# Recognition of an archaeal cofactor biosynthesis protein by an antibody Fv

The target is a dinitrogenase iron-molybdenum cofactor biosynthesis domain-containing protein from a Candidatus Bathyarchaeota archaeon, possibly a single domain of it.

Target sequence: MSKIRIAVPTKGDRGMRDNVADVFARAPTFTIIDLVDGKAKEVRVEENTASSLKQGTGPIVAKSLTDMGVDVVVAGELGPGATTLLEMSGIKAIRVAPGVKVSEAVRRALDELGSTQ

Starting antibody: VH: QVQLVQSGAEVKKTGSSVKVSCKASGYNMFLTDMHWVRQAPGQALEWMGHFEPSQGTPKYNDKFKGRVTLTVDRSMSTAYMELSSLRSEDTAMYYCKTYYRGREYWGQGTMVTVSS VL: DIVMTQSPDSLAVSLGERATINCKSSQSLLDSDLQNLFLTWYQQKPGQPPKLLIYWASFRESGVPDRFSGSGSGTDFTLTISSLQAEDVAVYYCQNTLGLTYTFGQGTKVEIK

The predicted pose of the binder on its target:
Amino acid sequence: MSKIRIAVPTKGDRGMRDNVADVFARAPTFTIIDLVDGKAKEVRVEENTASSLKQGTGPIVAKSLTDMGVDVVVAGELGPGATTLLEMSGIKAIRVAPGVKVSEAVRRALDELGSTQ
Amino acid sequence: QVQLVQSGAEVKKTGSSVKVSCKASGYNMFLTDMHWVRQAPGQALEWMGHFEPSQGTPKYNDKFKGRVTLTVDRSMSTAYMELSSLRSEDTAMYYCKTYYRGREYWGQGTMVTVSS
Amino acid sequence: DIVMTQSPDSLAVSLGERATINCKSSQSLLDSDLQNLFLTWYQQKPGQPPKLLIYWASFRESGVPDRFSGSGSGTDFTLTISSLQAEDVAVYYCQNTLGLTYTFGQGTKVEIK
Repeated sequence: MSKIRIAVPTKGDRGMRDNVADVFARAPTFTIIDLVDGKAKEVRVEENTASSLKQGTGPIVAKSLTDMGVDVVVAGELGPGATTLLEMSGIKAIRVAPGVKVSEAVRRALDELGSTQ
Repeated sequence: QVQLVQSGAEVKKTGSSVKVSCKASGYNMFLTDMHWVRQAPGQALEWMGHFEPSQGTPKYNDKFKGRVTLTVDRSMSTAYMELSSLRSEDTAMYYCKTYYRGREYWGQGTMVTVSS
Repeated sequence: DIVMTQSPDSLAVSLGERATINCKSSQSLLDSDLQNLFLTWYQQKPGQPPKLLIYWASFRESGVPDRFSGSGSGTDFTLTISSLQAEDVAVYYCQNTLGLTYTFGQGTKVEIK
């Protein structure tokens, strides 16, 4: 039984139907998907309290994701800094086009993870 | 417990190749990148490159262009660094390194000595 | 490539006194969207792999004593050991970890005076 927790930076609270945010660290929300054997068993939306911070946004987002046990982030835009931030947190980064549905981001992640397993 | 265990010391002649292994245990190595860093005696640390197992893609420091090959054996949970066309200046301690769950883990190092 | 320059090359400090190591990068290590400084400090003792002390300029790794602290902005960074202990004799390296290049400084050797 394979368990993977995915976080997707999102624009709102529409779960799988929401859209991937244009930005990572300042996205309004993170949609958290628990995958068991490649199937979404739970979907929840978490407010990103770091989105309004004037300082320390990256480290606080990284700590939040690590504390939630996130394994993978699927995001639209990830520069070298965001990529390294996630890597140093032990979180795999997967890129998708900004604005796609969360359901499409999850499918893309499953394809990438399945191609190596 | 997360652990990176490297292969033993190597003595090589100039012009040959060396392949250093790094066996990962205690975590899923396919969710993290494996970095390789070397250090010649008395010298600074030098980043050689990294390999992302889930994508099967390496990225190299251009200084080593064409001489370094990074690979992963998925069935053995082992990363490899191969350095070809060895020169005496390649004498160094070679390390593997990864990040897992907000922590950094290093292999114990592999001394490679290159002589003519 | 981002060049990392440490000063001094070596430093002798009496037990219990403050040790200060500087690191300068040729380009800013600030990611303004993340509001993060991608500078890492390592400690290395002979025959051992480097040990992570400080990441993101000022965050202590788990298990690192409070006497170690990091600070800096943009291109200028400082590692401080507030009260040097015998076990702190080592070489200290800064590293650019912004993700374009991963260059190390040349190292600073810290000894007891």

The site is largely helical. Target Pro59, Leu85 and Met88 offer a nonpolar surface to the light chain, while target Asp71, Glu87, Lys92 and Glu112 present charges to the heavy chain.

Every structure and binding outcome here comes from computation, with none measured. Residues are numbered sequentially along each chain. Each mutant is compared with its parent, the best design so far.

## 1. Light 59

Changing light phenylalanine 59 to glycine leaves predicted binding about the same. The ring's contact with target Pro59 disappears, as do hydrogen bonds from light Gln35 to the target backbone at Lys54 to Gly56. These interactions appear dispensable here, but the starting design remains the parent.

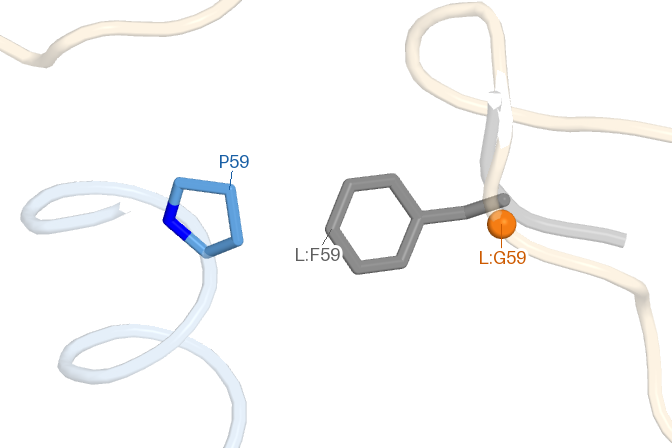
Light phenylalanine 59 to glycine beside target Pro59, with the old side chain gray, the new one orange and target residues blue. Only one of the repeated predictions is pictured each time, with dashes for its possible hydrogen bonds; some don't hold up in repeat predictions, and the text doesn't count them.

## 2. Light 34, 97 and 98

Replacing light leucine 34 with asparagine, threonine 97 with asparagine and leucine 98 with histidine gives a predicted loss. Light Leu34 had made a backbone hydrogen bond to target Gly58 and nestled against Gly81, Ala82 and Leu85. Asn34 holds no lasting contact, and light Leu37 now meets Gly81 and Leu85, suggesting a shifted loop. Light Asn97 trades packing on target Met88 for a backbone hydrogen bond with Thr84, while His98 is out of contact.

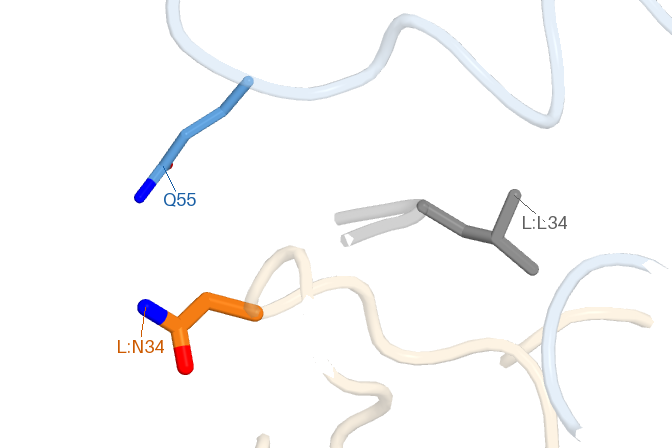
Light leucine 34 to asparagine with target Gln55, the old binder superimposed on the new pose.

## 3. Heavy 54, light 34 and 40

Heavy serine 54 to arginine, light leucine 34 to serine and light threonine 40 to serine are together predicted to destabilize the complex. Heavy Arg54 forms a salt bridge with target Glu112, but puts a positive charge near Lys92, to which serine had hydrogen-bonded. Light Ser34 keeps the bond to target Gly58 with less packing, and Ser40 still only grazes Met88. Repulsion and reduced burial may both contribute.

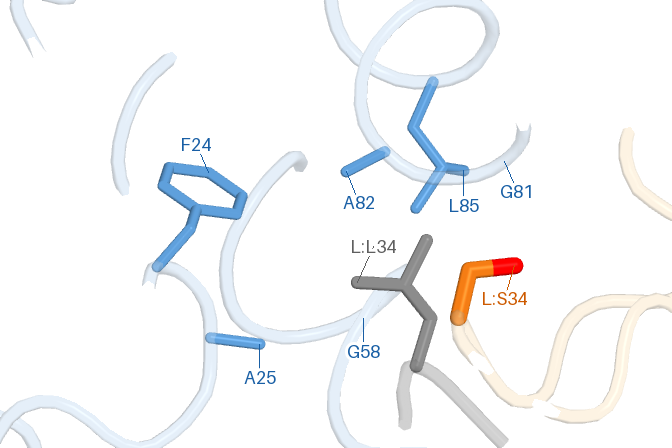
Light leucine 34 to serine among target Gly58, Gly81, Ala82 and Leu85.

## 4. Heavy 30, light 34 and 97

A predicted loss also follows from heavy phenylalanine 30 to glutamine, light leucine 34 to threonine and light threonine 97 to isoleucine. Heavy Gln30 adds hydrogen bonds to target Thr116 and the Leu113 backbone, and light Ile97 still rests on Met88. Light Thr34, however, no longer reaches target Leu85. New hydrogen bonds need not pay off, since polar groups must give up water to form them.

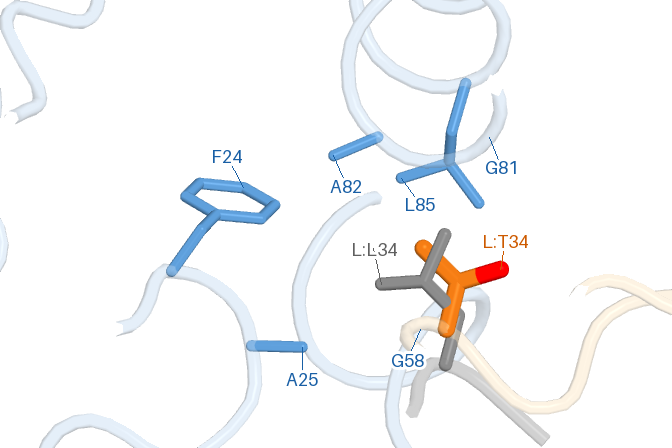
Light leucine 34 to threonine near target Gly58, Gly81, Ala82 and Leu85.

## 5. Heavy 102, light 34 and 38

This mutant combines heavy glycine 102 to aspartate, light leucine 34 to arginine and light phenylalanine 38 to glycine. The predicted loss is large, and no reliable binding arrangement emerges. In the parent, heavy Gly102 bonds backbone to backbone with target Ser89, and light Phe38 covers Gly81, Thr84 and Leu85. Removing that ring while introducing charges at close contacts could be costly, though the effects cannot be separated.

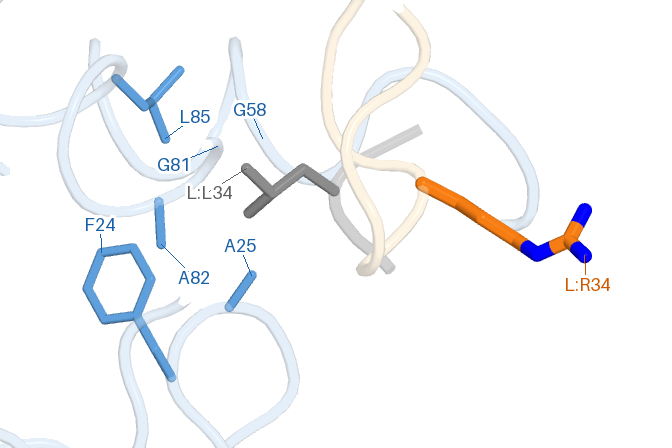
Light leucine 34 to arginine, overlaid on the parent's pose near target Gly58, Gly81, Ala82 and Leu85.

## 6. Light 33, 40 and 99

With light aspartate 33 changed to proline, threonine 40 to glutamate and glycine 99 to leucine, the complex is predicted to be less stable. All three originally skim the target. Light Leu99 now packs against target Pro80 and light Glu40 against Met88, while Pro33 only brushes Arg26. A carboxylate beside methionine is a plausible liability, as is a proline constraining the loop.

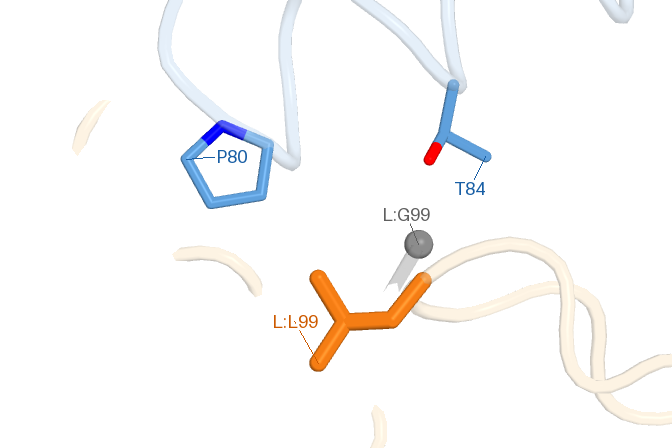
Light glycine 99 to leucine beside target Pro80 and Thr84.

## 7. Heavy 100

Heavy tyrosine 100 to serine brings no appreciable predicted change. Either side chain makes only glancing contact with target Gly90, so the ring seems to contribute little in this parent, which is retained.

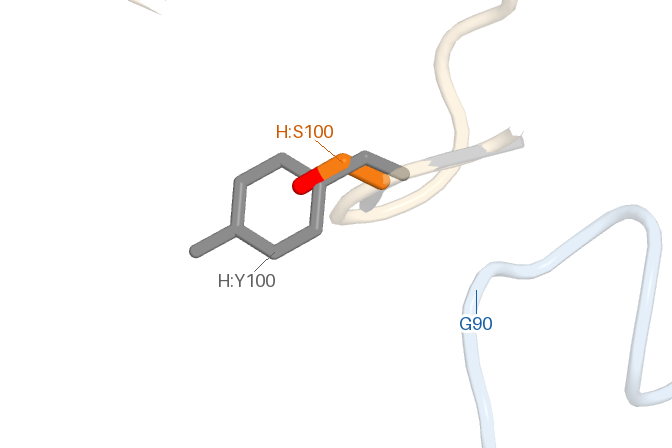
Heavy tyrosine 100 to serine near target Gly90.

## 8. Light 33, 40 and 97

Light aspartate 33 to asparagine, threonine 40 to phenylalanine and threonine 97 to arginine are predicted to destabilize the complex severely. The model cannot place the antibody with confidence. Both threonines lie near target Met88 in the parent, so their bulkier successors may crowd it.

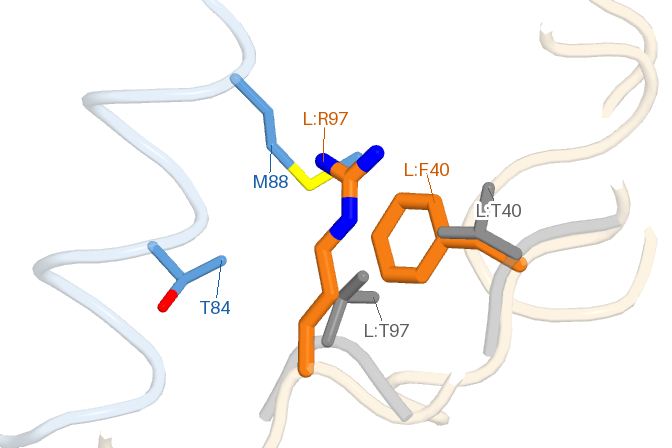
Light threonine 97 to arginine and threonine 40 to phenylalanine, overlaid on the parent's pose at target Thr84 and Met88.

## 9. Heavy 99 and 100, light 99

Changing heavy tyrosine 99 to leucine, heavy tyrosine 100 to glutamine and light glycine 99 to leucine produces a large predicted loss. Again, the docking is uncertain. Of the original residues, only heavy Tyr99 packs substantially, against target Glu87 and Met88. Its removal is a reasonable suspect, although light Leu99 also appeared in the unfavorable sixth mutant.

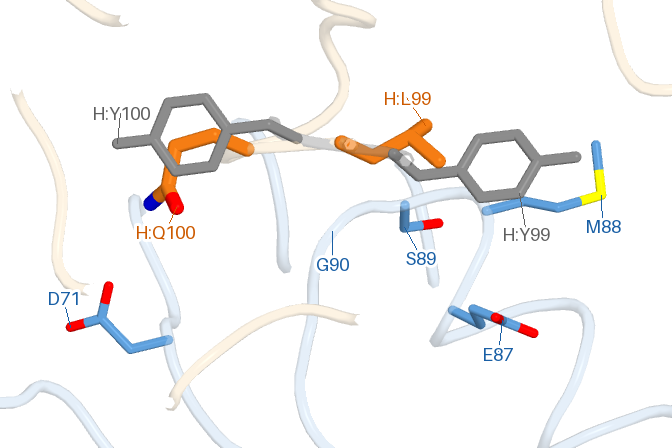
Heavy tyrosine 99 to leucine and tyrosine 100 to glutamine, with target Glu87, Met88 and Gly90.

## 10. Light 34, 36 and 59

Replacing light leucine 34 with asparagine, asparagine 36 with valine and phenylalanine 59 with tyrosine gives a predicted gain, and this mutant becomes the parent. Light Val36 extends packing from target Pro59 to Leu85, a good chemical match for a nonpolar side chain. Light Tyr59 keeps target Pro59 and reaches Lys63, which also gains a hydrogen bond from light Tyr55. Light Phe38 adds contact with target Met88.

Unlike in the second mutant, light Asn34 preserves the backbone bond to target Gly58 and packs on Ala82 and Leu85. Its behavior apparently depends on its neighbors, and the gain can be credited only to the combination.

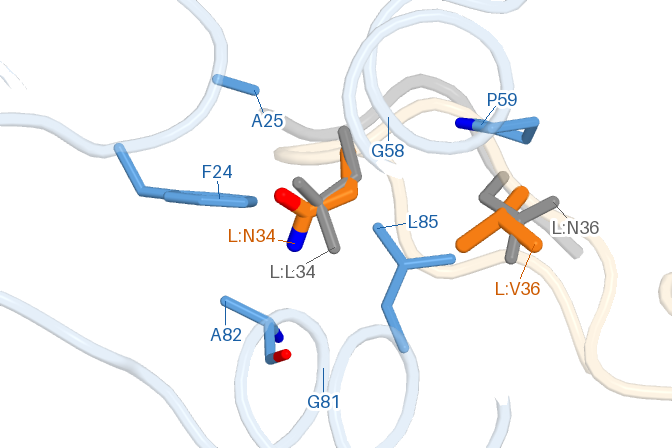
Light leucine 34 to asparagine and asparagine 36 to valine, with target Gly58, Pro59, Ala82 and Leu85.

## 11. Heavy 30

Heavy phenylalanine 30 to isoleucine is predicted to stabilize the complex and is carried forward. In the current pose both residues lie against target Leu113, but with isoleucine, heavy Ser54 also packs on target Glu112. The smaller branched side chain may let the neighboring loop settle closer.

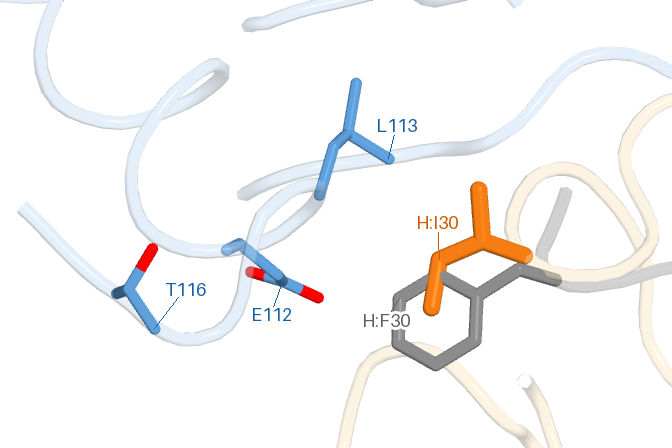
Heavy phenylalanine 30 to isoleucine beside target Glu112, Leu113 and Thr116.

## 12. Light 99

Predicted stability is essentially unchanged by light glycine 99 to alanine. The added methyl just grazes target Pro80 and Thr84. At target Glu87, a hydrogen bond from light Tyr102 appears while packing by heavy Asp33 is lost, perhaps an even exchange. The parent stays.

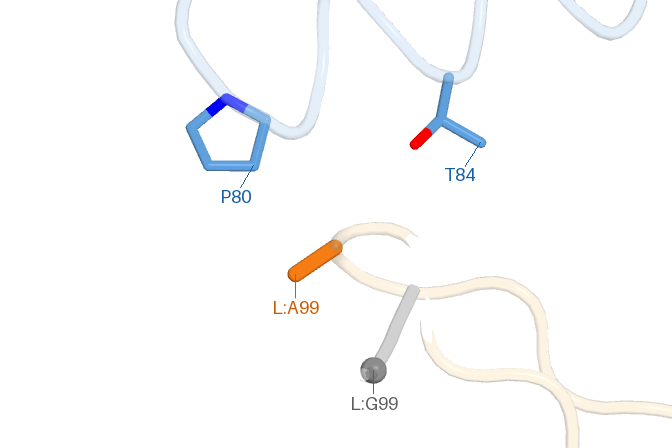
Light glycine 99 to alanine near target Pro80 and Thr84, the old binder superimposed on the new pose.

## 13. Light 35

Light glutamine 35 to aspartate is neutral in the prediction and is not kept. Both residues lie along target Gln55 and Gly56, and aspartate adds a hydrogen bond to the Gly56 backbone. The cost of desolvating its charge may cancel the benefit.

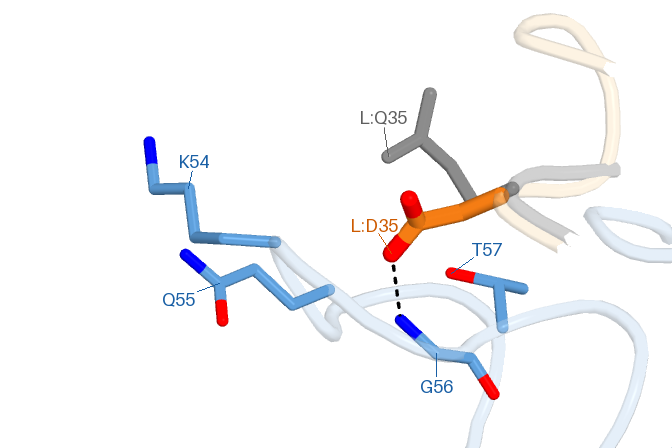
Light glutamine 35 to aspartate along target Lys54 to Thr57.

## 14. Heavy 28 and 100, light 35

Heavy asparagine 28 to isoleucine, heavy tyrosine 100 to histidine and light glutamine 35 to aspartate yield neither a predicted gain nor a loss. Heavy 28 stays clear of the target, His100 brushes target Gly90, and light Asp35 repeats its bond to Gly56. Heavy Arg101 gains a backbone bond to target Gly69 while heavy Arg74 loses one to Leu113. The parent is unchanged.

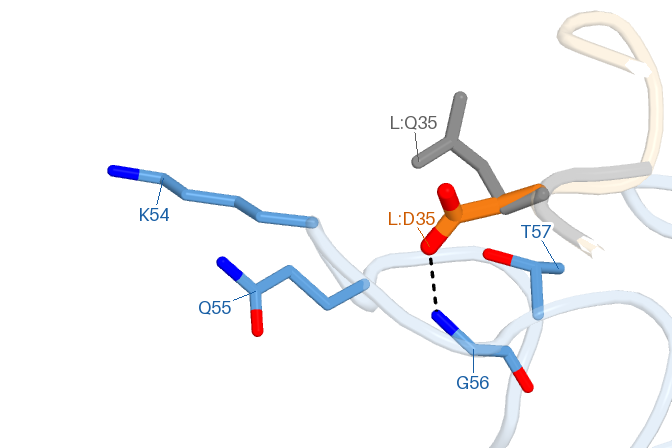
Light glutamine 35 to aspartate beside target Gln55 and Gly56.

## 15. Heavy 100

Heavy tyrosine 100 to threonine is predicted to destabilize the complex. The tyrosine only skims target Asp71 and Gly90, but with threonine, neighboring heavy Arg101 loses its salt bridge to Asp71 and light Tyr59 leaves target Lys63. Since histidine was tolerated, and serine in the earlier parent, the cause may be threonine's branching near the backbone, which could reshape the loop.

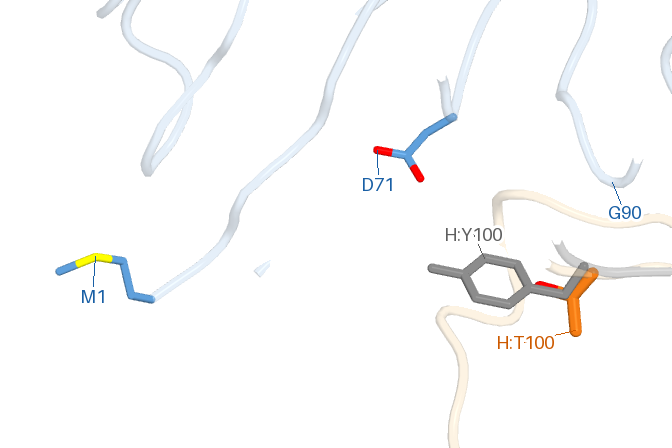
Heavy tyrosine 100 to threonine near target Asp71 and Gly90.

## 16. Heavy 52 and 102, light 56

The combination of heavy glutamate 52 to arginine, heavy glycine 102 to alanine and light tryptophan 56 to phenylalanine gives a predicted loss. The charge reversal removes the salt bridge to target Lys92, a likely contributor. Heavy Ala102 preserves the bond to target Ser89 and adds packing on Thr66. Light Phe56 still covers target Pro59, Leu85 and Met88, but light Tyr55 loses its hold on Lys63.

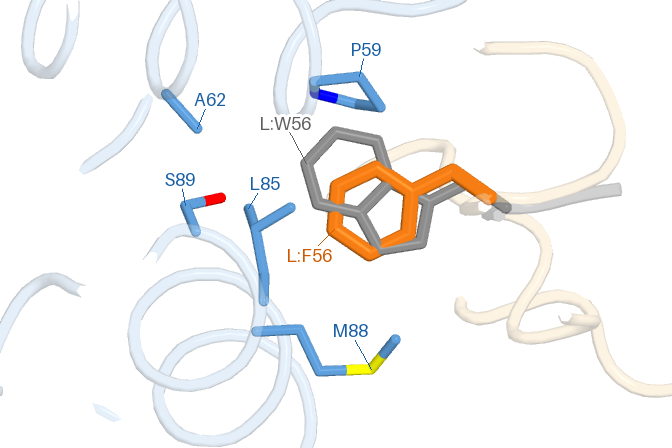
Light tryptophan 56 to phenylalanine against target Pro59, Leu85 and Met88.

## What the target asks of a binder

The best design is the eleventh mutant, carrying heavy Ile30 and light Asn34, Val36 and Tyr59. Its interface is modelled with confidence, and its predicted gain over the start is large.

Final antibody: VH: QVQLVQSGAEVKKTGSSVKVSCKASGYNMILTDMHWVRQAPGQALEWMGHFEPSQGTPKYNDKFKGRVTLTVDRSMSTAYMELSSLRSEDTAMYYCKTYYRGREYWGQGTMVTVSS VL: DIVMTQSPDSLAVSLGERATINCKSSQSLLDSDNQVLFLTWYQQKPGQPPKLLIYWASYRESGVPDRFSGSGSGTDFTLTISSLQAEDVAVYYCQNTLGLTYTFGQGTKVEIK

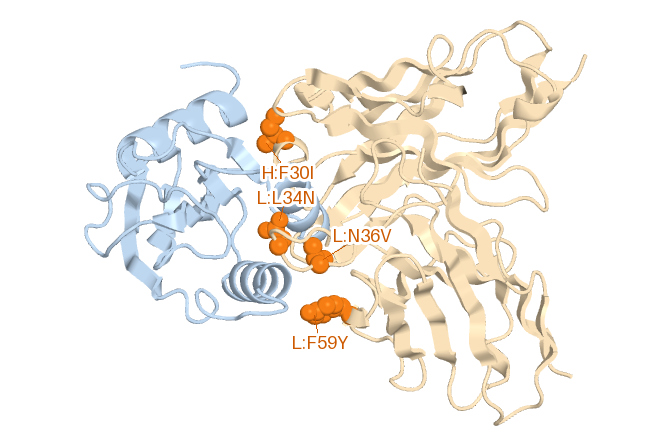
The final complex, with the target pale blue, the binder pale orange and side chains that differ from the start as orange spheres.

The predictions favor nonpolar cover for target Pro59, Leu85 and Met88, supplied by light Val36, Phe38 and Trp56 and heavy Tyr99. Tyrosines at light 55 and 59 engage target Lys63, and a branched aliphatic residue at heavy 30 suits Leu113. Light 34 and heavy 102 provide backbone hydrogen bonds to target Gly58 and Ser89.

Around this core, the favored designs match polar groups: heavy Glu52 with target Lys92, heavy Arg101 with Asp71, heavy His35 with Glu87, and heavy Ser54 and Gln55 with Glu112. Light 35 accepts glutamine or aspartate, and light 99 glycine or alanine.

The predictions disfavor threonine at heavy 100. They also argue against positive charge facing target Lys92, bulky or charged residues at light 40 and 97, and removal of the rings at light 38 and heavy 99, though these cautions rest on mutants with several replacements.